Researcher: The surface in question is an acidic, largely helical face of an acyl carrier protein from Paraburkholderia, and the binder covering it is a nanobody.

Target: MIETAVQKAIALQFGLGDASVNLDAPLSEYDADSLDLVELVMTIEDELDIEIPDDEFGDITLGTKLAGLTGRKLVEIATKFKG

Starting nanobody: QVQLQESGGGLVQAGGSLRLSCAASGSILYREPMGWYRQAPGKEREFVAGIFRFGVTNYADSVKGRFTISRDNAKNTVYLQMNSLKPEDTAVYYCAVLELRGPGRGENRIKGADYWGQGTQVTVSS

Predicted structure:
């Protein structure tokens, strides 16, 4: 359920088909920027009805351009806050 | 409901500085995207700056390098530091709760605003 929600959010954010988004692909593969991450996290929170603390993502403005962040990592983070 | 109250506007000479503040009340807004628009006489309201989660900021090209947006989440307040002001910066400045557009072709990343303040006048004399 969490994996499916994250795959769907990634597909929506980047205009991909729903079929089998590769959760192990870095988001940089889709030319993601920091605003894409903001939107993606808010979509995941809405779909899963959870609230992820900003601290889980560090300070991405310090020159870390999503540094290999993957959908798999988002699944791991979201799982921490599933009630 | 959300209430937005701007302050810090006024008259300033070209090359001067002003700091605008926007206090939000009602709902807690520190997860919401916040920002500033401005409207000069006879022109449409235009985006100036936005601040988002994770410390992400965005600026209109016309103000980049001169204006800095920041937020104090404990005070639920957003600031716009305006340096090197020019007469063309003269406008009513509005605080806003922003609505992100999401992915899309060649479009502004910010769709508009869900809520607006009353505005504060900034006048830059030459």
């Amino acid at each position: 359920m969490i994996e499916t929600a994250v795959q769907k959010a990634i597909a929506l954010q980047f205009g991909l088909g729903d079929a089998s988004v590769n959760l192990d692909a870095p988001l940089s593969e889709y030319d993601a920027d920091s605003l894409d991450l903001v939107e993606l996290v808010m979509t995941i929170e809405d779909e899963l009805d959870i609230e992820i603390p900003d601290d889980e993502f560090g300070d991405i403005t310090l020159g870390t351009k999503l540094a290999g962040l993957t959908g798999r990592k988002l699944v791991e983070i979201a799982t921490k806050f599933k009630g | 409901q959300v209430q937005l109250q701007e302050s810090g506007g006024g008259l300033v000479q070209a090359g001067g500085s002003l700091r605008l503040s926007c206090a939000a009340s009602g709902s807690i807004l520190y997860r919401e995207p916040m920002g500033w628009y401005r409207q000069a006489p006879g022109k449409e309201r235009e985006f100036v700056a936005g601040i988002f989660r994770f410390g992400v900021t965005n600026y209109a090209d016309s103000v980049k390098g001169r204006f800095t947006i920041s937020r104090d989440n404990a005070k639920n307040t957003v600031y716009l530091q305006m340096n090197s002001l020019k007469p063309e910066d003269t406008a009513v400045y509005y605080c806003a709760v922003l609505e992100l557009r999401g992915p899309g072709r060649g479009e502004n990343r910010i769709k508009g605003a869900d809520y607006w303040g009353q505005g504060t006048q900034v006048t830059v004399s030459s």

How do they meet?

Modeller: The target has a hydrophobic patch of Leu35, Leu37, Val38, Val41 and Phe57, flanked by carboxylates. The nanobody's CDR2 covers it with Phe52, Phe54 and Val56, while its Arg31, Arg53 and Arg109 form salt bridges around the edge. Numbering is sequential along each chain, not an antibody scheme. All structures and binding outcomes here are model predictions, not measurements.

Researcher: With that nanobody as the reference, what does L29V do?

Modeller: Predicted binding is essentially unchanged, so the reference stays. Neither leucine nor valine makes a lasting contact with the target from this CDR1 position.

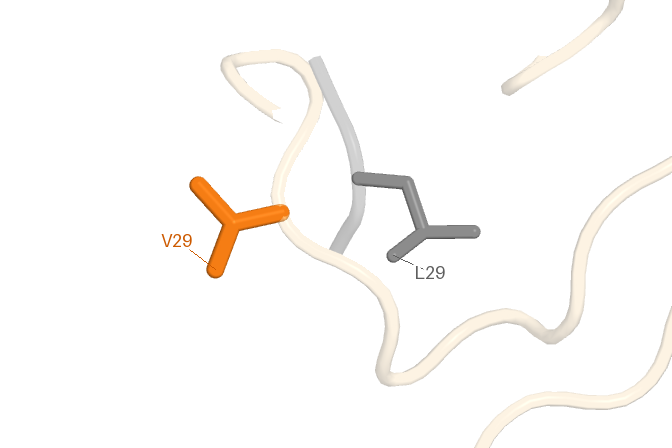
L29V, with no target residue near enough to draw; close-ups show old side chains in gray, new ones in orange and target residues in blue. Each close-up shows one of several predicted models, with close polar atoms joined by dashes; the text goes by what most predictions agree on, which may be fewer bonds.

Researcher: What about F52R, F54Y and G102D together?

Modeller: The calculation strongly disfavors them and cannot place the binder reliably. The binder's Phe52 and Phe54 cover the hydrophobic patch, and Gly102 in CDR3 grazes the target's Glu39. Charge or a hydroxyl on the patch could be costly, as could an acid beside an acid, but the effects cannot be separated.

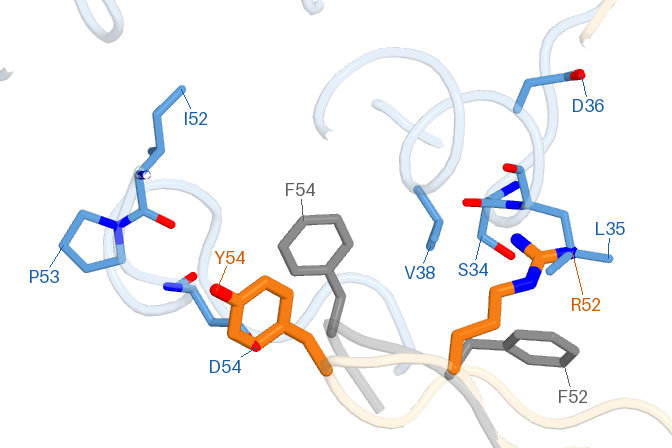
F52R and F54Y with the target's Leu35, Val38 and Asp54.

Researcher: And F54L, G55Y and R109K?

Modeller: This design is predicted to bind more tightly and becomes the reference. The binder's Leu54 keeps the target's Leu37, Val38, Val41 and Phe57 covered, and its backbone hydrogen-bonds to the target's Asp54. Where glycine offered almost nothing, Tyr55 lies against the target's Asp54, Asp55 and Gly58, hydrogen-bonding to Asp55. Lys109 in CDR3 retains salt bridges to the target's Asp36 and Glu39, though not Asp33. No single mutation can take the credit.

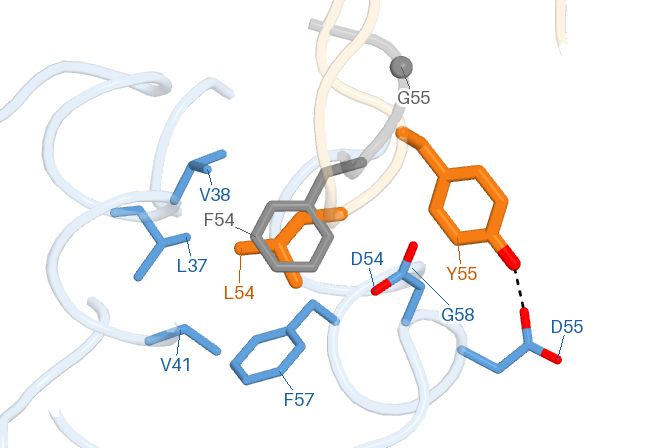
F54L and G55Y with the target's Leu37, Val38, Val41, Asp55 and Phe57.

Researcher: How do L54P, Y55G and L100F fare?

Modeller: They are heavily disfavored by the calculation, with no dependable binding mode. Proline lacks a backbone NH and constrains the loop, glycine removes the tyrosine's contacts, and phenylalanine adds bulk where the binder's Leu100 meets the target's Glu39. Any of these might contribute.

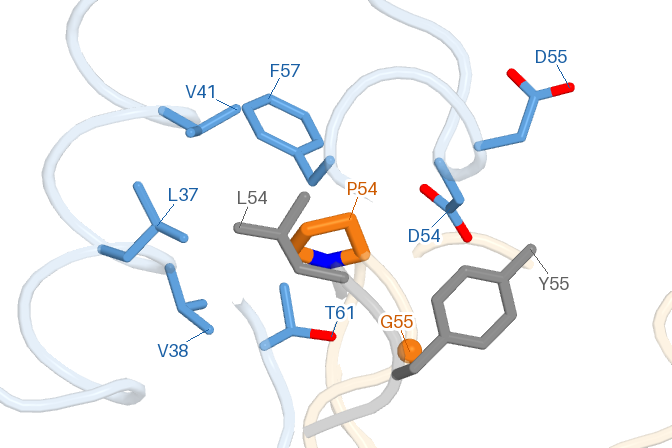
L54P and Y55G with the target's Val38, Val41, Asp55 and Phe57.

Researcher: What happens with Y30H, L54R and G106P?

Modeller: Binding is predicted to be much weaker, and the complex is uncertain. The binder's Tyr30 and Gly106 only brush the target's Glu51 and Asp33, respectively. I suspect the arginine, which brings charge to a hydrophobic site, although proline could also distort CDR3.

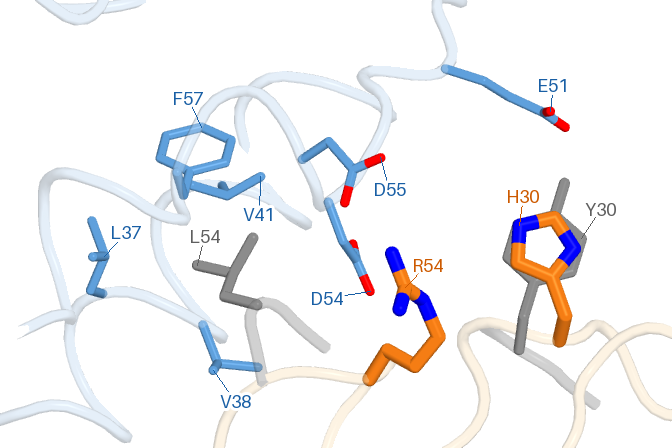
L54R and Y30H with the target's Val38, Val41, Glu51 and Phe57.

Researcher: And R31L with V56Y?

Modeller: The calculation strongly disfavors the pair and settles on no clear arrangement. The binder's Val56 fits against the target's Ser34 and Val38, where tyrosine may be too large. Its Arg31 makes only glancing contact with the target's Met42 and Glu51 in this reference, but losing a positive charge could still matter.

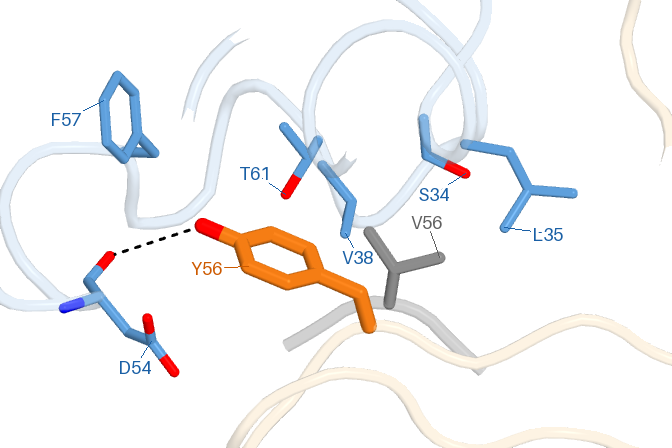
V56Y with the target's Ser34, Leu35 and Val38.

Researcher: What of L54R, Y55G and K109V?

Modeller: This combination is predicted to bind far more weakly, without a trustworthy placement. It gives up the binder's hydrophobic Leu54, the Tyr55 hydrogen bond and the Lys109 salt bridges at once, so the blame cannot be divided.

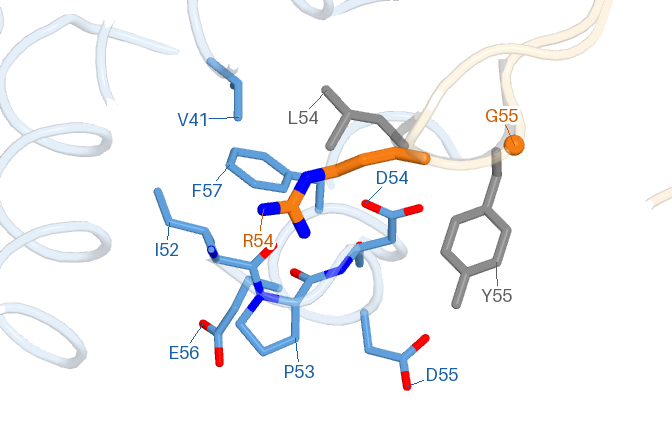
L54R and Y55G with the target's Val41, Asp54, Asp55 and Phe57.

Researcher: Suppose the mutations are Y30S, L54F and K109R.

Modeller: The design is predicted to bind more weakly. The binder's Arg109 regains the target's Asp33, but Phe54 lacks the leucine's contact with the target's Leu37 and its backbone hydrogen bond. Tyr55 stops resting against the target's Asp55, and Ser30 loses the faint touch on its Glu51. An extra salt bridge evidently does not ensure a better prediction.

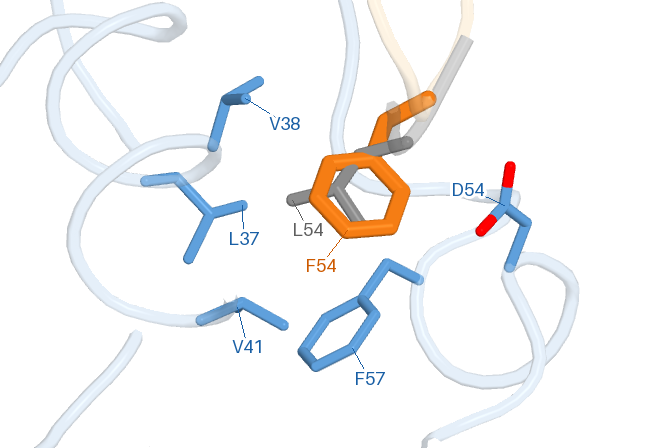
L54F with the target's Leu37, Val38, Val41, Asp54 and Phe57.

Researcher: What does F52N do alone?

Modeller: It is sharply disfavored by the calculation, which finds no convincing complex. The binder's Phe52 lies across the target's Leu35 and Val38, and a small polar amide presumably cannot replace that hydrophobic cover.

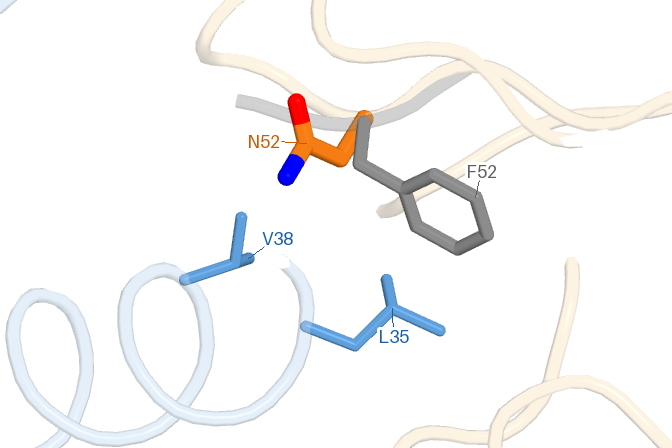
F52N with the target's Leu35 and Val38.

Researcher: How about L100M and D114K, both in CDR3?

Modeller: The calculation favors them, and this design becomes the reference. The binder's Met100 rests against the target's Glu39, as leucine did, and position 114 makes no persistent contact before or after. The contacts do not explain the gain. Replacing an acid with a base may suit this negatively charged target from a distance, but that is inference.

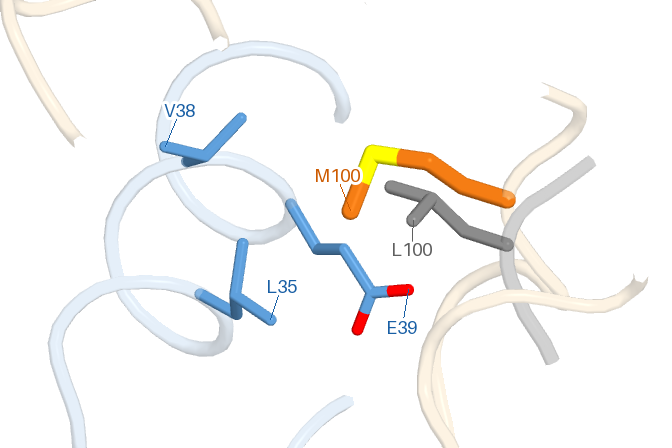
L100M with the target's Leu35, Val38 and Glu39.

Researcher: And R53Y, L54I and G104N?

Modeller: Predicted binding is far weaker. The binder's Arg53 forms salt bridges with the target's Glu45 and Asp54 and hydrogen-bonds to its Ile52 backbone. Tyrosine trades those for contacts with the target's Val38, Val41 and Met42. The binder's Ile54 no longer reaches Val41, Asn104 only skims the target around Gln13, and Arg105 leaves the target's Phe14. The lost charge pairs are a plausible cause, though not an isolated one.

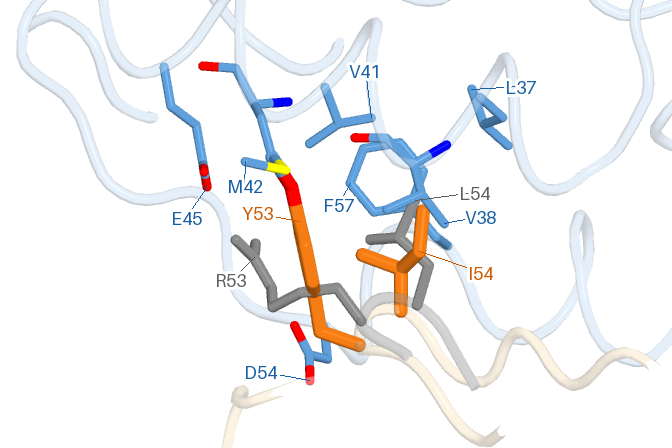
R53Y and L54I with the target's Val38, Val41, Met42, Glu45 and Asp54.

Researcher: What about N58L in CDR2?

Modeller: It is predicted to bind more tightly and is carried forward as the reference. Either side chain only grazes the target's Leu35. The contact changes are in the binder's CDR3, where Arg101 gains packing and hydrogen bonds with the target's Glu39, while Pro103 and Arg105 leave the target's Leu12 and Phe14. The benefit may therefore be indirect.

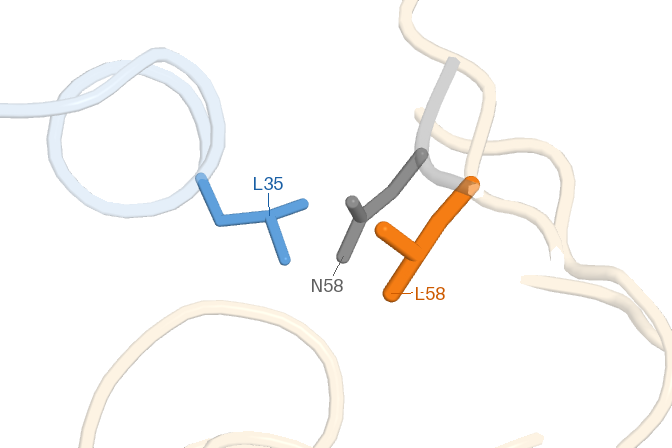
N58L with the target's Leu35.

Researcher: What does L54I do by itself?

Modeller: The calculation strongly disfavors it. The binder's Ile54 keeps the backbone hydrogen bond to the target's Asp54 but loses Leu37, Val38, Val41 and Phe57. Its neighbours Arg53 and Tyr55 pick up some of the patch, yet the tyrosine's hydrogen bond to the target's Asp55 goes. Isoleucine is leucine's isomer, so shape is the likely issue: branching next to the backbone may hinder the fit.

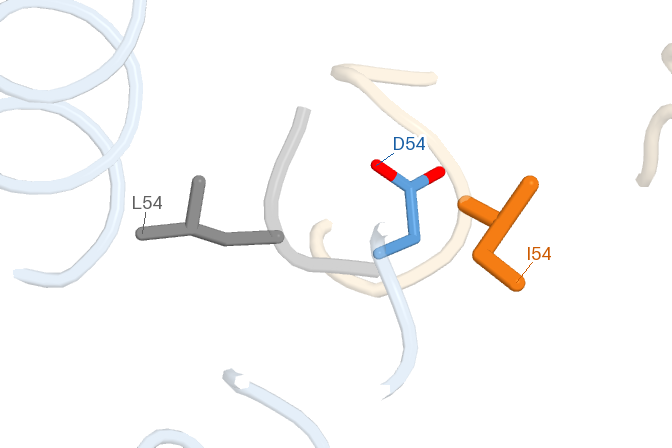
L54I with the target's Asp54.

Researcher: And L58W?

Modeller: That design is predicted to bind much more weakly. The tryptophan reaches the target's Leu62, and the binder shifts. Its Arg31 gains a salt bridge to the target's Asp46 and its Phe52 meets the target's Met42, but its Leu54 comes away from Leu37, Val41 and Phe57. The large ring seems to win peripheral contacts at the expense of central ones.

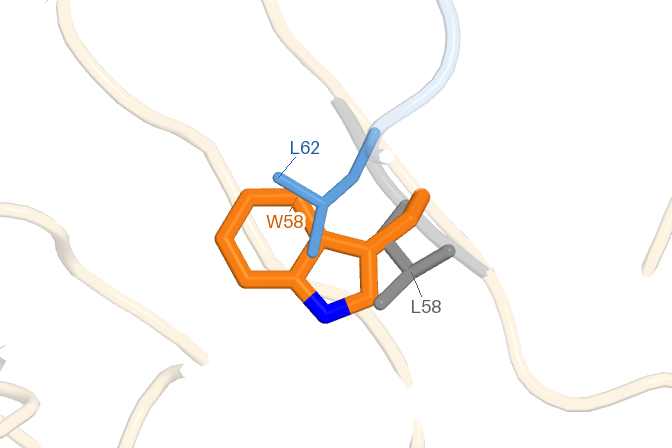
L58W with the target's Leu62.

Researcher: What do L54A and V56T give?

Modeller: They are strongly disfavored by the calculation. The binder's Ala54 keeps the backbone hydrogen bond but loses the hydrophobic patch, probably because it is too short. Thr56 retains the target's Ser34 and Leu35 but not Val38. The binder also loses the Tyr55 hydrogen bond and a salt bridge from Arg105 to the target's Asp31.

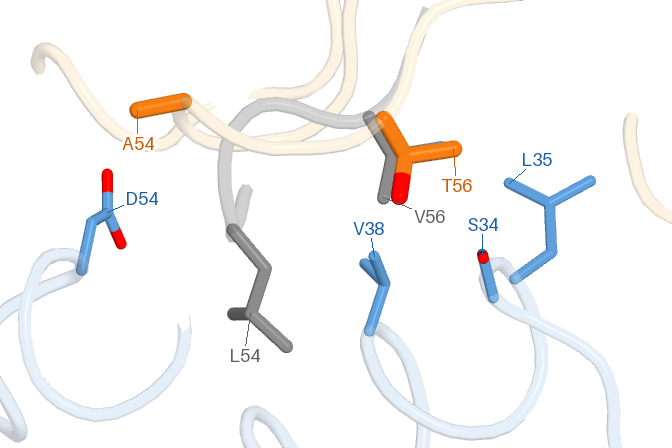
L54A and V56T with the target's Ser34, Leu35, Val38 and Asp54.

Researcher: And K109N?

Modeller: Weaker binding is predicted, so the reference stands. Asparagine still touches the target's Leu35 but cannot form the salt bridges to its Asp36 and Glu39, and the binder's Arg101 also lets go of Glu39. New CDR3 contacts with the target's Leu12 and Gln13 apparently do not compensate.

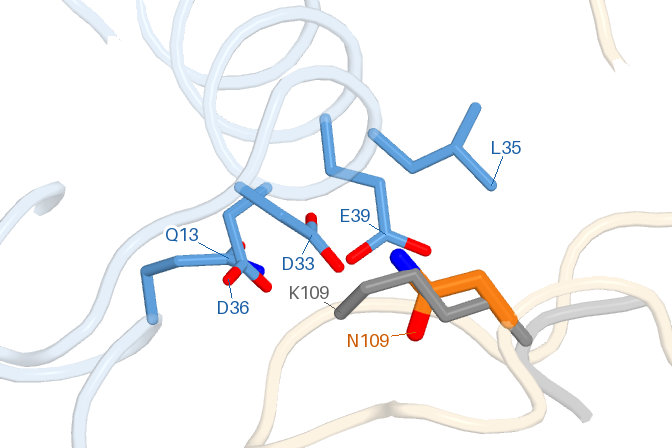
K109N with the target's Leu35, Asp36 and Glu39.

Researcher: Which design comes out best overall?

Modeller: The one carrying F54L, G55Y, N58L, L100M, R109K and D114K. It is predicted to bind much more tightly than the starting nanobody, although confidence in its interface is only moderate.

Its sequence is: QVQLQESGGGLVQAGGSLRLSCAASGSILYREPMGWYRQAPGKEREFVAGIFRLYVTLYADSVKGRFTISRDNAKNTVYLQMNSLKPEDTAVYYCAVLEMRGPGRGENKIKGAKYWGQGTQVTVSS

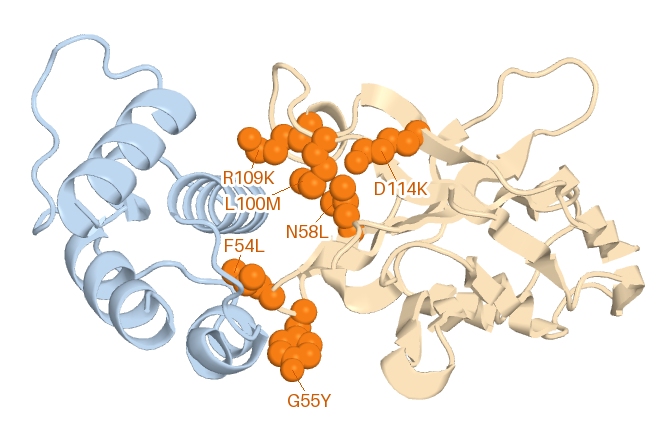
The final complex, with the target in pale blue, the binder in pale orange and side chains that differ from the start as orange spheres.

Researcher: So what does this target want from a binder?

Modeller: The predictions favor a well-fitted hydrophobic CDR2 surrounded by positive charge. At the centre, the binder's Phe52 covers the target's Leu35 and Val38, Leu54 fits against Leu37, Val38, Val41 and Phe57, and the compact Val56 sits beside them. Tyr55 adds a hydrogen bond to the target's Asp55, and leucine is favored at binder position 58.

Around that centre, the binder's Arg31 and Arg53 pair with the target's Glu45, and Arg53 also with Asp54. In CDR3, Arg105 pairs with the target's Asp31, Asp33 and Asp36, and Lys109 with Asp36 and Glu39, which Met100 and Arg101 also contact.

Taken singly, the mutations to avoid in these predictions are polar asparagine at 52, beta-branched isoleucine at 54, bulky tryptophan at 58 and neutral asparagine at 109. Designs with arginine, proline or alanine at 54, tyrosine or threonine at 56, or a neutral residue at 31 or 53 are also disfavored, though always alongside other mutations.